# Designing a minibinder for an Rrf2 family regulator

A phenylalanine, its ring set among a proline, an arginine and a lysine, marks the binding site on this target, an Rrf2 family transcriptional regulator from Acidobacteriota.

Target sequence: MQLTRAADYAVRVMIHLASQPEGAVVPKAVLAREAEAPESFLSKILQSLARAGFIQTRRGVVGGFSLLPRGARASLLDVVETIDGPIALNVCVASDADCHRSAGCPAHAVWARAQSAMLSVLREAKIAEMVSAPQSDTAGQGELQLNPTPPKSAPNGAEGVAKKK

Starting binder, a helical protein of 76 residues: DYRDVLRSDAPEDFFAEMEEEGVSDDNLRDRLYDFAREKVGEELGITDDEFDDLLMTDNEFFDYLEELQRRRRRRQ

Co-folded model of the target and the binder:
Amino acid sequence: MQLTRAADYAVRVMIHLASQPEGAVVPKAVLAREAEAPESFLSKILQSLARAGFIQTRRGVVGGFSLLPRGARASLLDVVETIDGPIALNVCVASDADCHRSAGCPAHAVWARAQSAMLSVLREAKIAEMVSAPQSDTAGQGELQLNPTPPKSAPNGAEGVAKKK
Amino acid sequence: DYRDVLRSDAPEDFFAEMEEEGVSDDNLRDRLYDFAREKVGEELGITDDEFDDLLMTDNEFFDYLEELQRRRRRRQ
Repeated sequence: MQLTRAADYAVRVMIHLASQPEGAVVPKAVLAREAEAPESFLSKILQSLARAGFIQTRRGVVGGFSLLPRGARASLLDVVETIDGPIALNVCVASDADCHRSAGCPAHAVWARAQSAMLSVLREAKIAEMVSAPQSDTAGQGELQLNPTPPKSAPNGAEGVAKKK
Repeated sequence: DYRDVLRSDAPEDFFAEMEEEGVSDDNLRDRLYDFAREKVGEELGITDDEFDDLLMTDNEFFDYLEELQRRRRRRQ
């Protein structure tokens, strides 16, 4: 099972917006650059995020998008399911499952547990806690410890900015 | 099939025009998406909204467009 590219870019957009000062309005071109996405590709993604109440659209010549409180509290699962709909590891655990086996089917039970564990991890991963720098409104430093296996931090000099050479 | 539409000589003509205009790599990518939207819409009779829905839901289609512009950038 693989997420769409659109879901991946939606996550990048949300992370960038969460890193901005409260109330900041970010133009679509800036979001496209920061997410490394084609600008025209983002239009439908941004509409979906706005429809879900995560972001607000601003009109005008210097228009853009700003994060709403629901977006500031959004989990990775919230964003992914907004774009892709409900996700499932296998057809037998999808909302319209077609597995004919009885409740005693051991394969189905394993898929159901794996599905539950995956959703739990994604639901607990808050977008605002994935931001590399603390935001003024970010609380709960303990939440940063729940990031899924982020192996970085100390060795950033090799790939980040050209700090050393 | 959208792949058949975009495999024609029209993409090569498009890339040649963009190179003559001196379009940057970032602008080339967005111009390619606009070109594809128009061309596929003309040939398959789909709306811009239907094209964008296809692009959002079909990873192979998105990856195909990314490959087209990536091949042209490697030549520069």

All structures and binding effects here are computed, and however reasonable they look, none has been measured. Each trial makes replacements in the baseline, the best binder so far.

## Helices 3, 4 and 5 facing the target

Problem 1. What follows from Asp26 to Ser in helix 3 with Glu66 to Asp in helix 5?

Solution. Predicted binding is much stronger, and the pair enters the baseline. Glu66 only grazes target Pro38, whereas the shorter Asp66 forms a salt bridge with target Arg5. Binder Arg29 gains packing against target Glu36, and binder Tyr33 against target Ser40 and Phe41. Position 26 has no lasting contact either way. The bridge is a plausible cause, but neither replacement is tested alone.

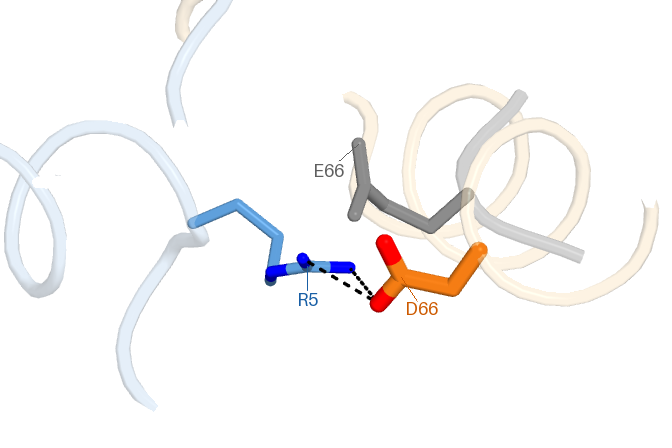
Glu66 to Asp beside target Arg5, with the old side chain gray, the new one orange and the target blue. Throughout, dashed lines are the polar contacts of just the one model drawn; some don't hold up in repeat predictions, and the text doesn't count them.

Problem 2. How does Tyr33 to Met in helix 3 fare with Asp49 to Tyr in helix 4?

Solution. The calculation strongly disfavors the pair. In the baseline, Tyr33 lies against target Pro38, Ser40 and Phe41, and Asp49 pairs with target Lys44. The variant cannot be placed reliably, but losing the ring, the charge or both could explain the result.

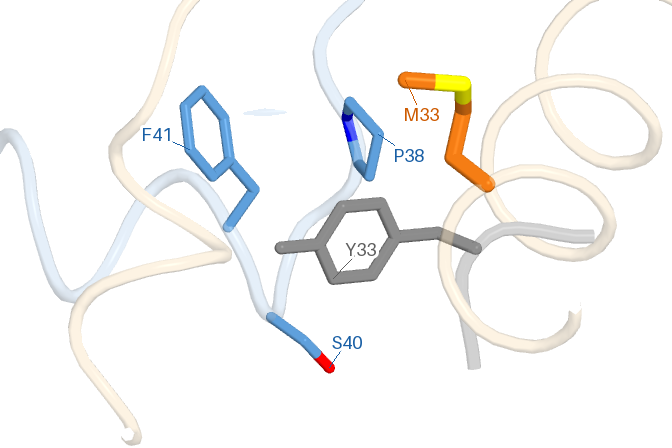
Tyr33 to Met, overlaid on the baseline pose near target Pro38, Ser40 and Phe41.

Problem 3. What does Arg29 to Ala do in helix 3?

Solution. It is expected to reduce affinity. Arginine hydrogen-bonds to the backbone of target Glu36 and lies along that loop through Ala37 and Pro38. Alanine, short and unable to make that bond, merely brushes the proline.

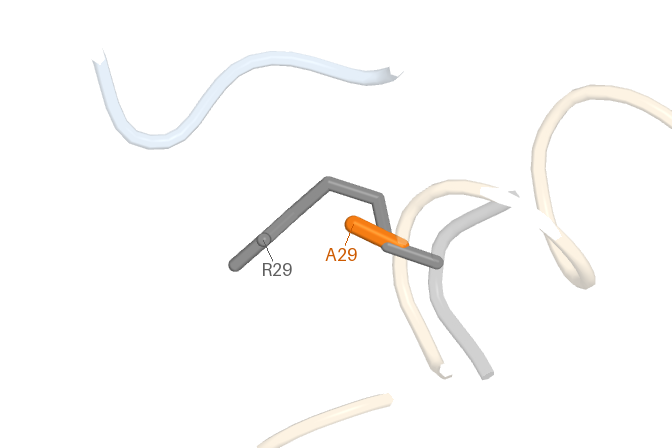
Arg29 to Ala, with no target residue near enough to draw.

Problem 4. What happens with Tyr33 to Pro plus Phe62 to Leu in helix 5?

Solution. By the model, this variant is far less likely to bind. Phe62 normally nestles among target Arg5, Tyr9, Pro38 and Phe41, sharing the last two with binder Tyr33. No dependable pose emerges. Both rings are gone, and proline may also distort helix 3.

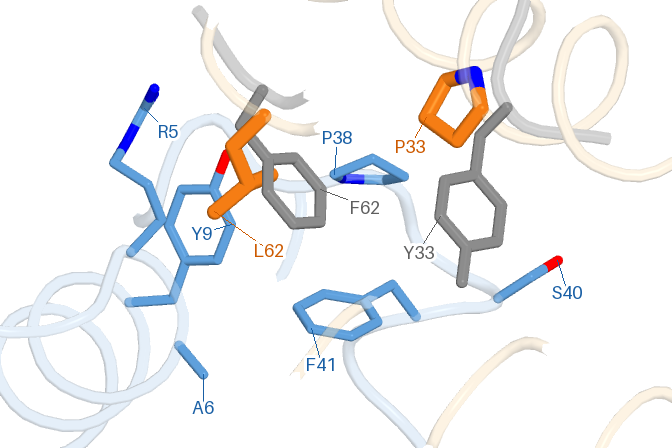
Phe62 to Leu and Tyr33 to Pro, overlaid on the baseline pose near target Arg5, Tyr9, Pro38 and Phe41.

Problem 5. How does Leu55 to Ile in helix 4 compare?

Solution. Predicted binding is much weaker. Both isomers touch target Phe41, and binder Thr57 even gains contact with target Thr4, so the contacts do not explain the loss. Isoleucine branches nearer the backbone and may suit this helix less well.

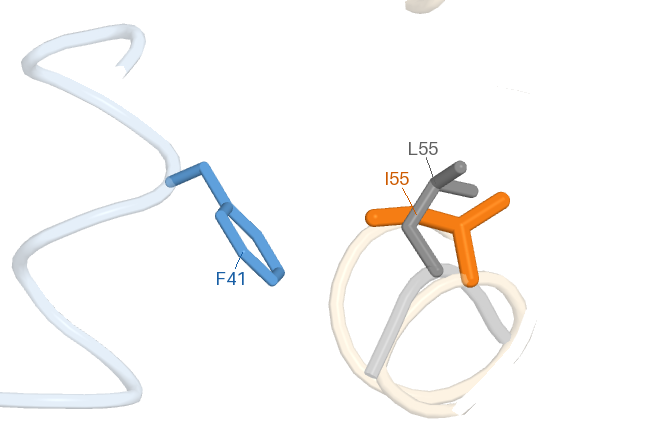
Leu55 to Ile beside target Phe41.

Problem 6. What comes of Asp52 to Tyr in helix 4 with Phe62 to Trp?

Solution. A large drop in affinity is expected. Asp52 rests against target Lys44 in the baseline, and the variant's placement is uncertain. Tyrosine removes a negative charge beside that lysine, while tryptophan may crowd the space Phe62 fills. Their effects cannot be separated.

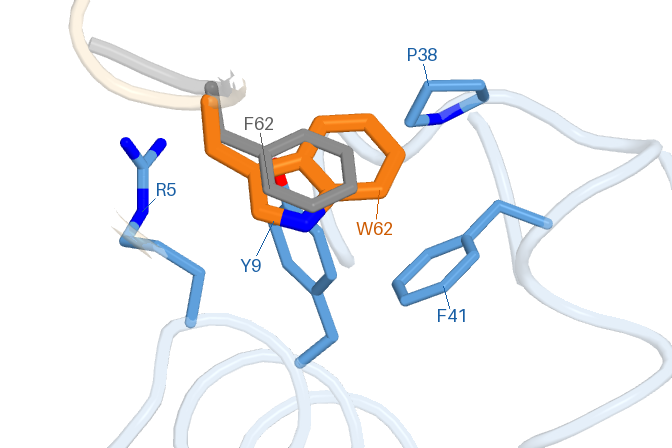
Phe62 to Trp, overlaid on the baseline pose near target Arg5, Tyr9, Pro38 and Phe41.

## The far end of helix 3

Problem 7. What is the effect of Lys39 to Arg?

Solution. Predicted binding is essentially unchanged, so the baseline keeps lysine. Both residues are positive, and neither stays in contact with the target.

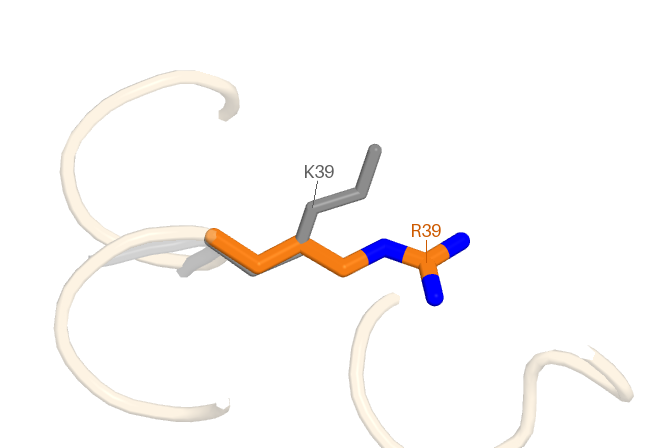
Lys39 to Arg, with no target residue close enough to show.

Problem 8. And Arg37 to Gln?

Solution. The calculation disfavors it. Arg37 lightly touches target Ser40. Glutamine loses that touch, and binder Tyr33 also loses its packing against the serine. Arginine may therefore help position the tyrosine, one helical turn away.

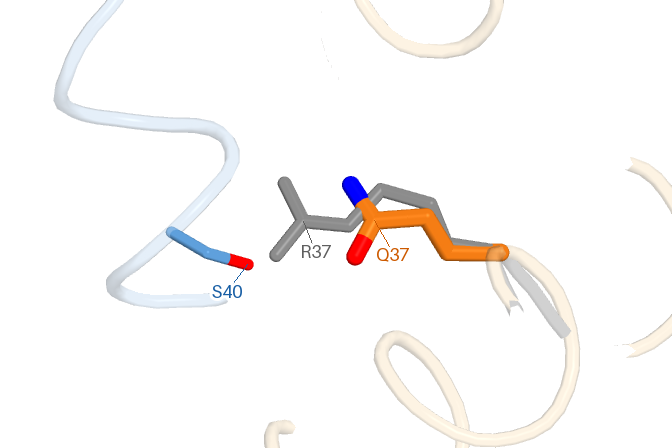
Arg37 to Gln near target Ser40.

## Around target Arg5, Pro38 and Glu39

Problem 9. How does Tyr33 to Leu fare with Phe62 to Gln?

Solution. The model finds binding far less likely and settles on no reliable arrangement. Leucine is hydrophobic and glutamine polar, but neither offers the flat face that the original rings present to target Pro38 and Phe41, a probable reason for the loss.

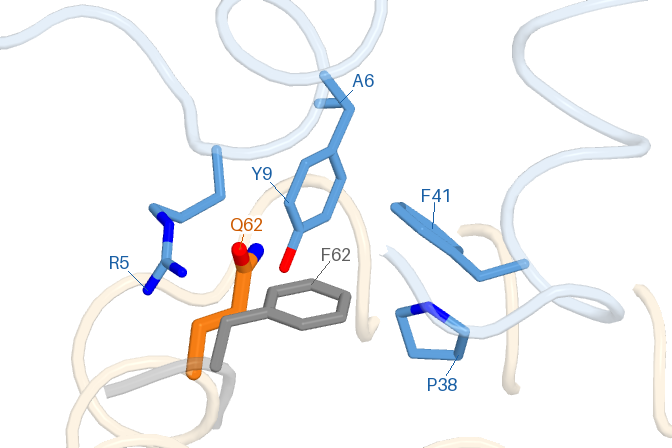
Phe62 to Gln, overlaid on the baseline pose near target Arg5, Tyr9, Pro38 and Phe41.

Problem 10. What do Asn59 to Thr and Phe62 to Tyr do together in helix 5?

Solution. They are expected to reduce affinity sharply. Asn59 hydrogen-bonds to the backbone of target Leu3 and Arg5, which the shorter threonine may not reach. Tyrosine keeps a ring at 62 but adds a hydroxyl that may be hard to accommodate. Without a trustworthy pose, either explanation remains open.

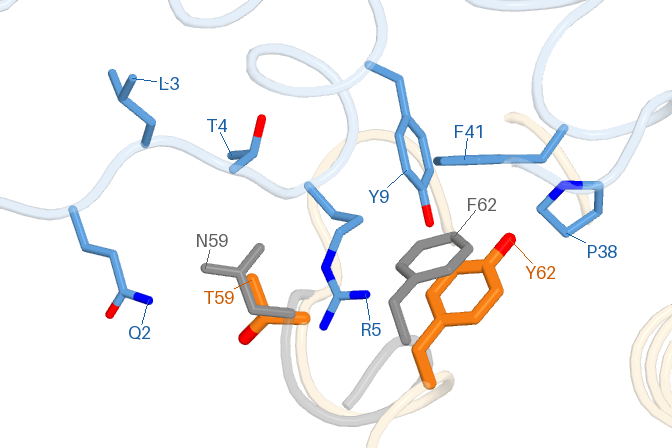
Phe62 to Tyr and Asn59 to Thr near target Leu3, Thr4, Arg5, Tyr9 and Phe41.

Problem 11. What follows from Leu6 to Ala in helix 1 with Asp30 to Asn in helix 3?

Solution. Predicted binding is stronger, and both join the baseline. Asp30 hydrogen-bonds to the backbone of target Glu39 but sits near its negative side chain. Neutral asparagine keeps the bond and presumably relieves the repulsion. Binder Met56 loses contact with target Ile45. Position 6 makes no steady contact, though it may still contribute.

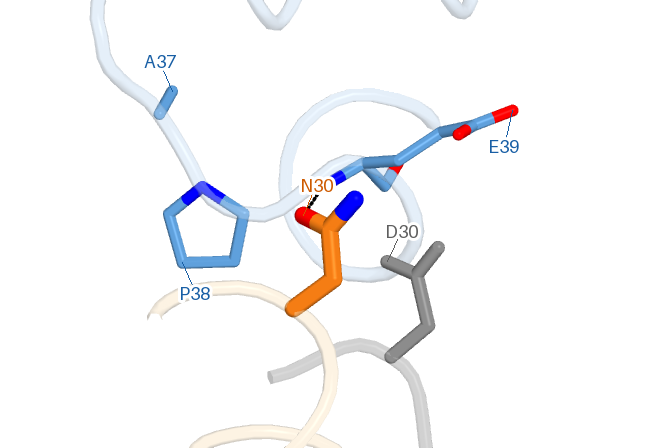
Asp30 to Asn beside target Ala37, Pro38 and Glu39.

Problem 12. What does Phe62 to Gln do alone?

Solution. It is heavily disfavored by the calculation. Glutamine keeps the same neighbors and adds a hydrogen bond to target Tyr9. Elsewhere, binder Met56 regains target Ile45, while binder Arg29 comes near the like charge of target Arg5. A flexible polar side chain apparently cannot substitute for the nonpolar ring, even when it touches the same residues.

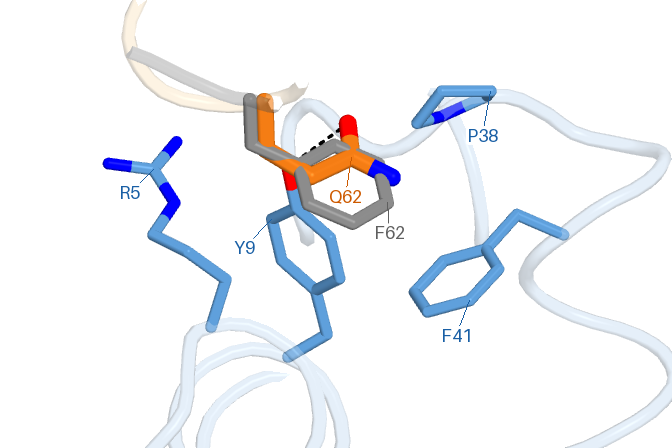
Phe62 to Gln among target Arg5, Tyr9, Pro38 and Phe41.

## The rim and the surface beyond

Problem 13. How does Arg37 to Leu fare with Asp52 to His?

Solution. Predicted binding weakens greatly, with no clear pose. In this baseline both original residues only skim the target, Arg37 at Ser40 and Asp52 at Ser40, Phe41 and Lys44. Such light contacts hardly explain the loss, although support for binder Tyr33 or attraction to the lysine may matter.

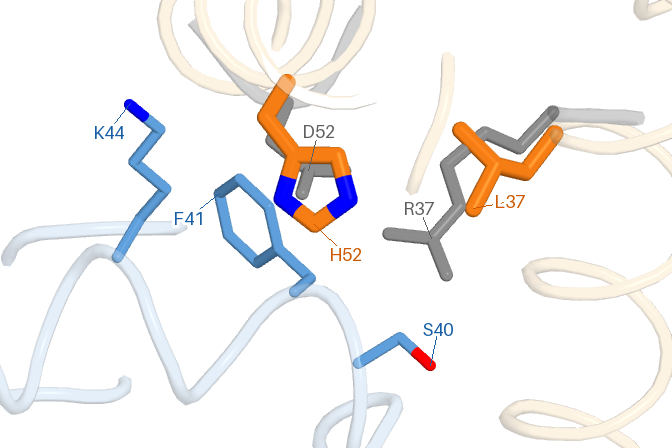
Asp52 to His and Arg37 to Leu, overlaid on the baseline pose near target Ser40, Phe41 and Lys44.

Problem 14. What comes of Arg70 to Phe in helix 5?

Solution. The calculation shows no real preference, and arginine stays. Neither side chain has a lasting target partner, so the ring seems to add nothing.

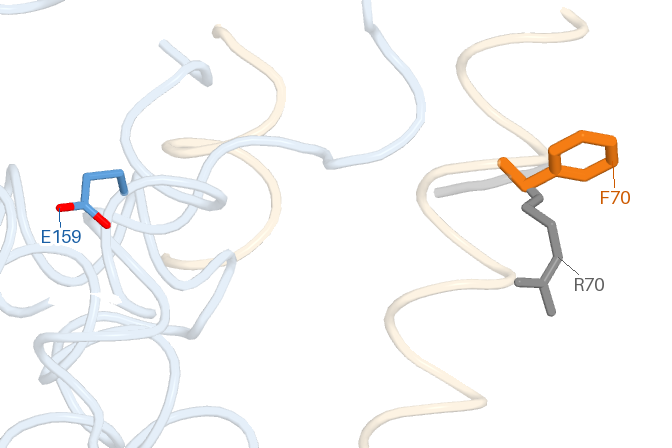
Arg70 to Phe, shown with target Glu159.

Problem 15. What is the effect of Pro11 to Met in helix 2?

Solution. It is expected to enhance affinity and is carried into the baseline. Neither residue steadily contacts the target, but binder Met56 recovers its packing against target Ile45. The benefit is presumably indirect, perhaps because removing proline's backbone constraint lets the helices settle differently.

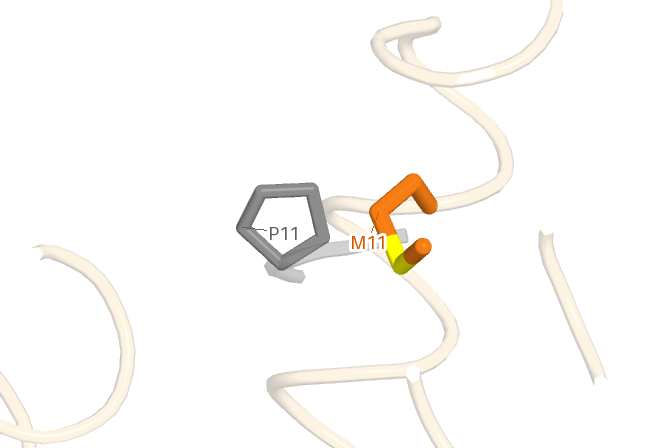
Pro11 to Met, with no target residue near enough to draw.

Problem 16. What happens with Glu19 to Leu in helix 2 plus Arg70 to Glu?

Solution. Predicted binding holds about level, and the baseline stands. One charge is removed and another reversed, but neither position engages the target before or after.

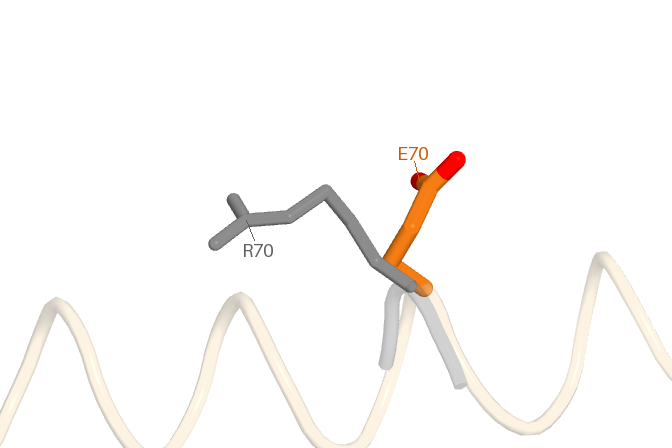
Arg70 to Glu, with no target residue close enough to show.

## Helix 3 beside target Glu39 and Ser40

Problem 17. How do Asn30 to Trp and Tyr33 to Val fare together?

Solution. By the model, binding becomes much less likely. The variant has no convincing placement. Bulky tryptophan probably cannot reproduce asparagine's bond to the target Glu39 backbone, and valine seems too small to cover target Pro38, Ser40 and Phe41.

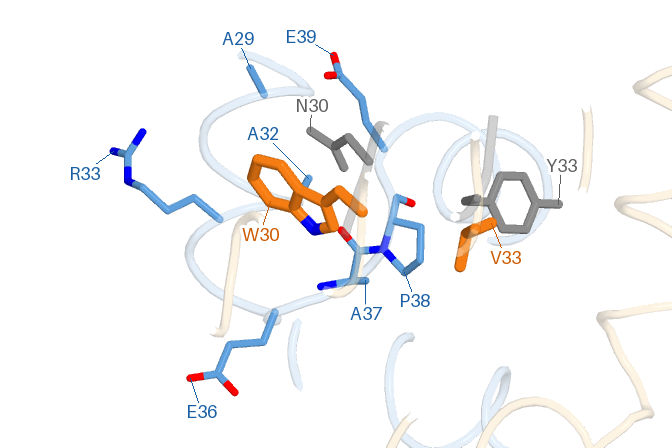
Asn30 to Trp and Tyr33 to Val near target Glu36, Ala37, Pro38 and Glu39.

Problem 18. What follows from Asn30 to Tyr with Asp34 to Glu?

Solution. The calculation strongly disfavors them. Tyr30 leans on target Glu39 without the backbone hydrogen bond. Glu34 keeps the bond that Asp34 makes to target Ser40, but binder Tyr33 loses contact with that serine. Either larger residue may disturb the fit.

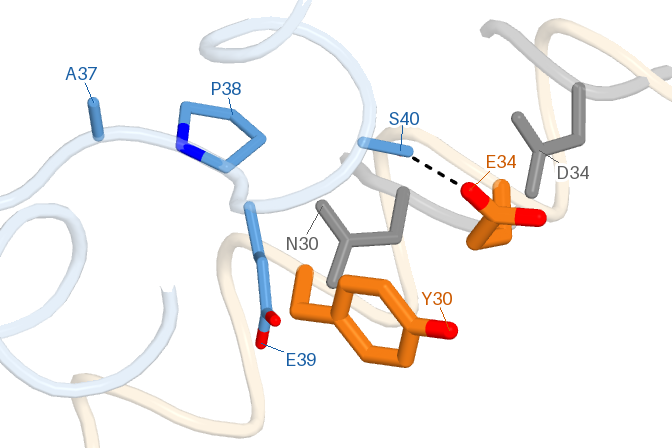
Asn30 to Tyr and Asp34 to Glu near target Ala37, Pro38, Glu39 and Ser40.

## The whole interface

The best design is the baseline from trial 15, carrying Leu6 to Ala, Pro11 to Met, Asp26 to Ser, Asp30 to Asn and Glu66 to Asp. Its interface is confidently modelled, and its predicted binding is much stronger than at the start.

Final sequence: DYRDVARSDAMEDFFAEMEEEGVSDSNLRNRLYDFAREKVGEELGITDDEFDDLLMTDNEFFDYLDELQRRRRRRQ

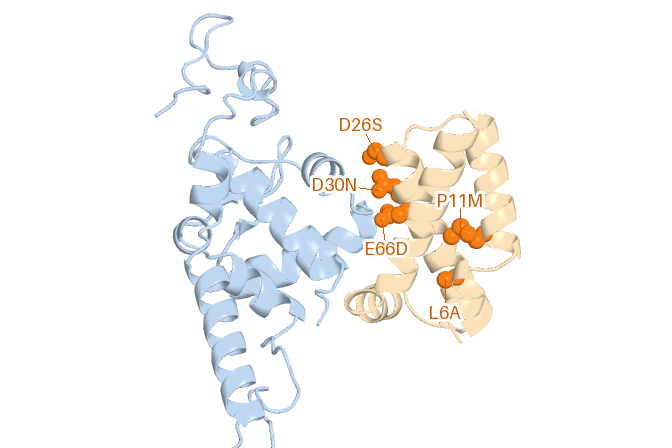
The final complex, with the target pale blue, the binder pale orange and side chains that differ from the start as orange spheres.

The predictions favor a binder that surrounds target Phe41 with aromatic and hydrophobic side chains: Tyr33, Leu55, Met56 and Phe62. Single replacements support Leu55 and Phe62, while the evidence for Tyr33 comes from paired ones.

Around this core, the favored design answers positive charges with acids. Binder Asp49 and Asp53 meet target Lys44, with binder Asp52 alongside, and binder Asp63 and Asp66 meet target Arg5. Binder Arg29, Asn30 and Asn59 hydrogen-bond to the target's backbone, and binder Asp34 to target Ser40.

The calculations argue against replacing the central rings, putting isoleucine at 55, or shortening the arginines at 29 and 37. Less directly, they favor a small neutral amide at 30 over an acid or a bulky ring. Binder positions 19, 39 and 70 appear tolerant of the replacements tried.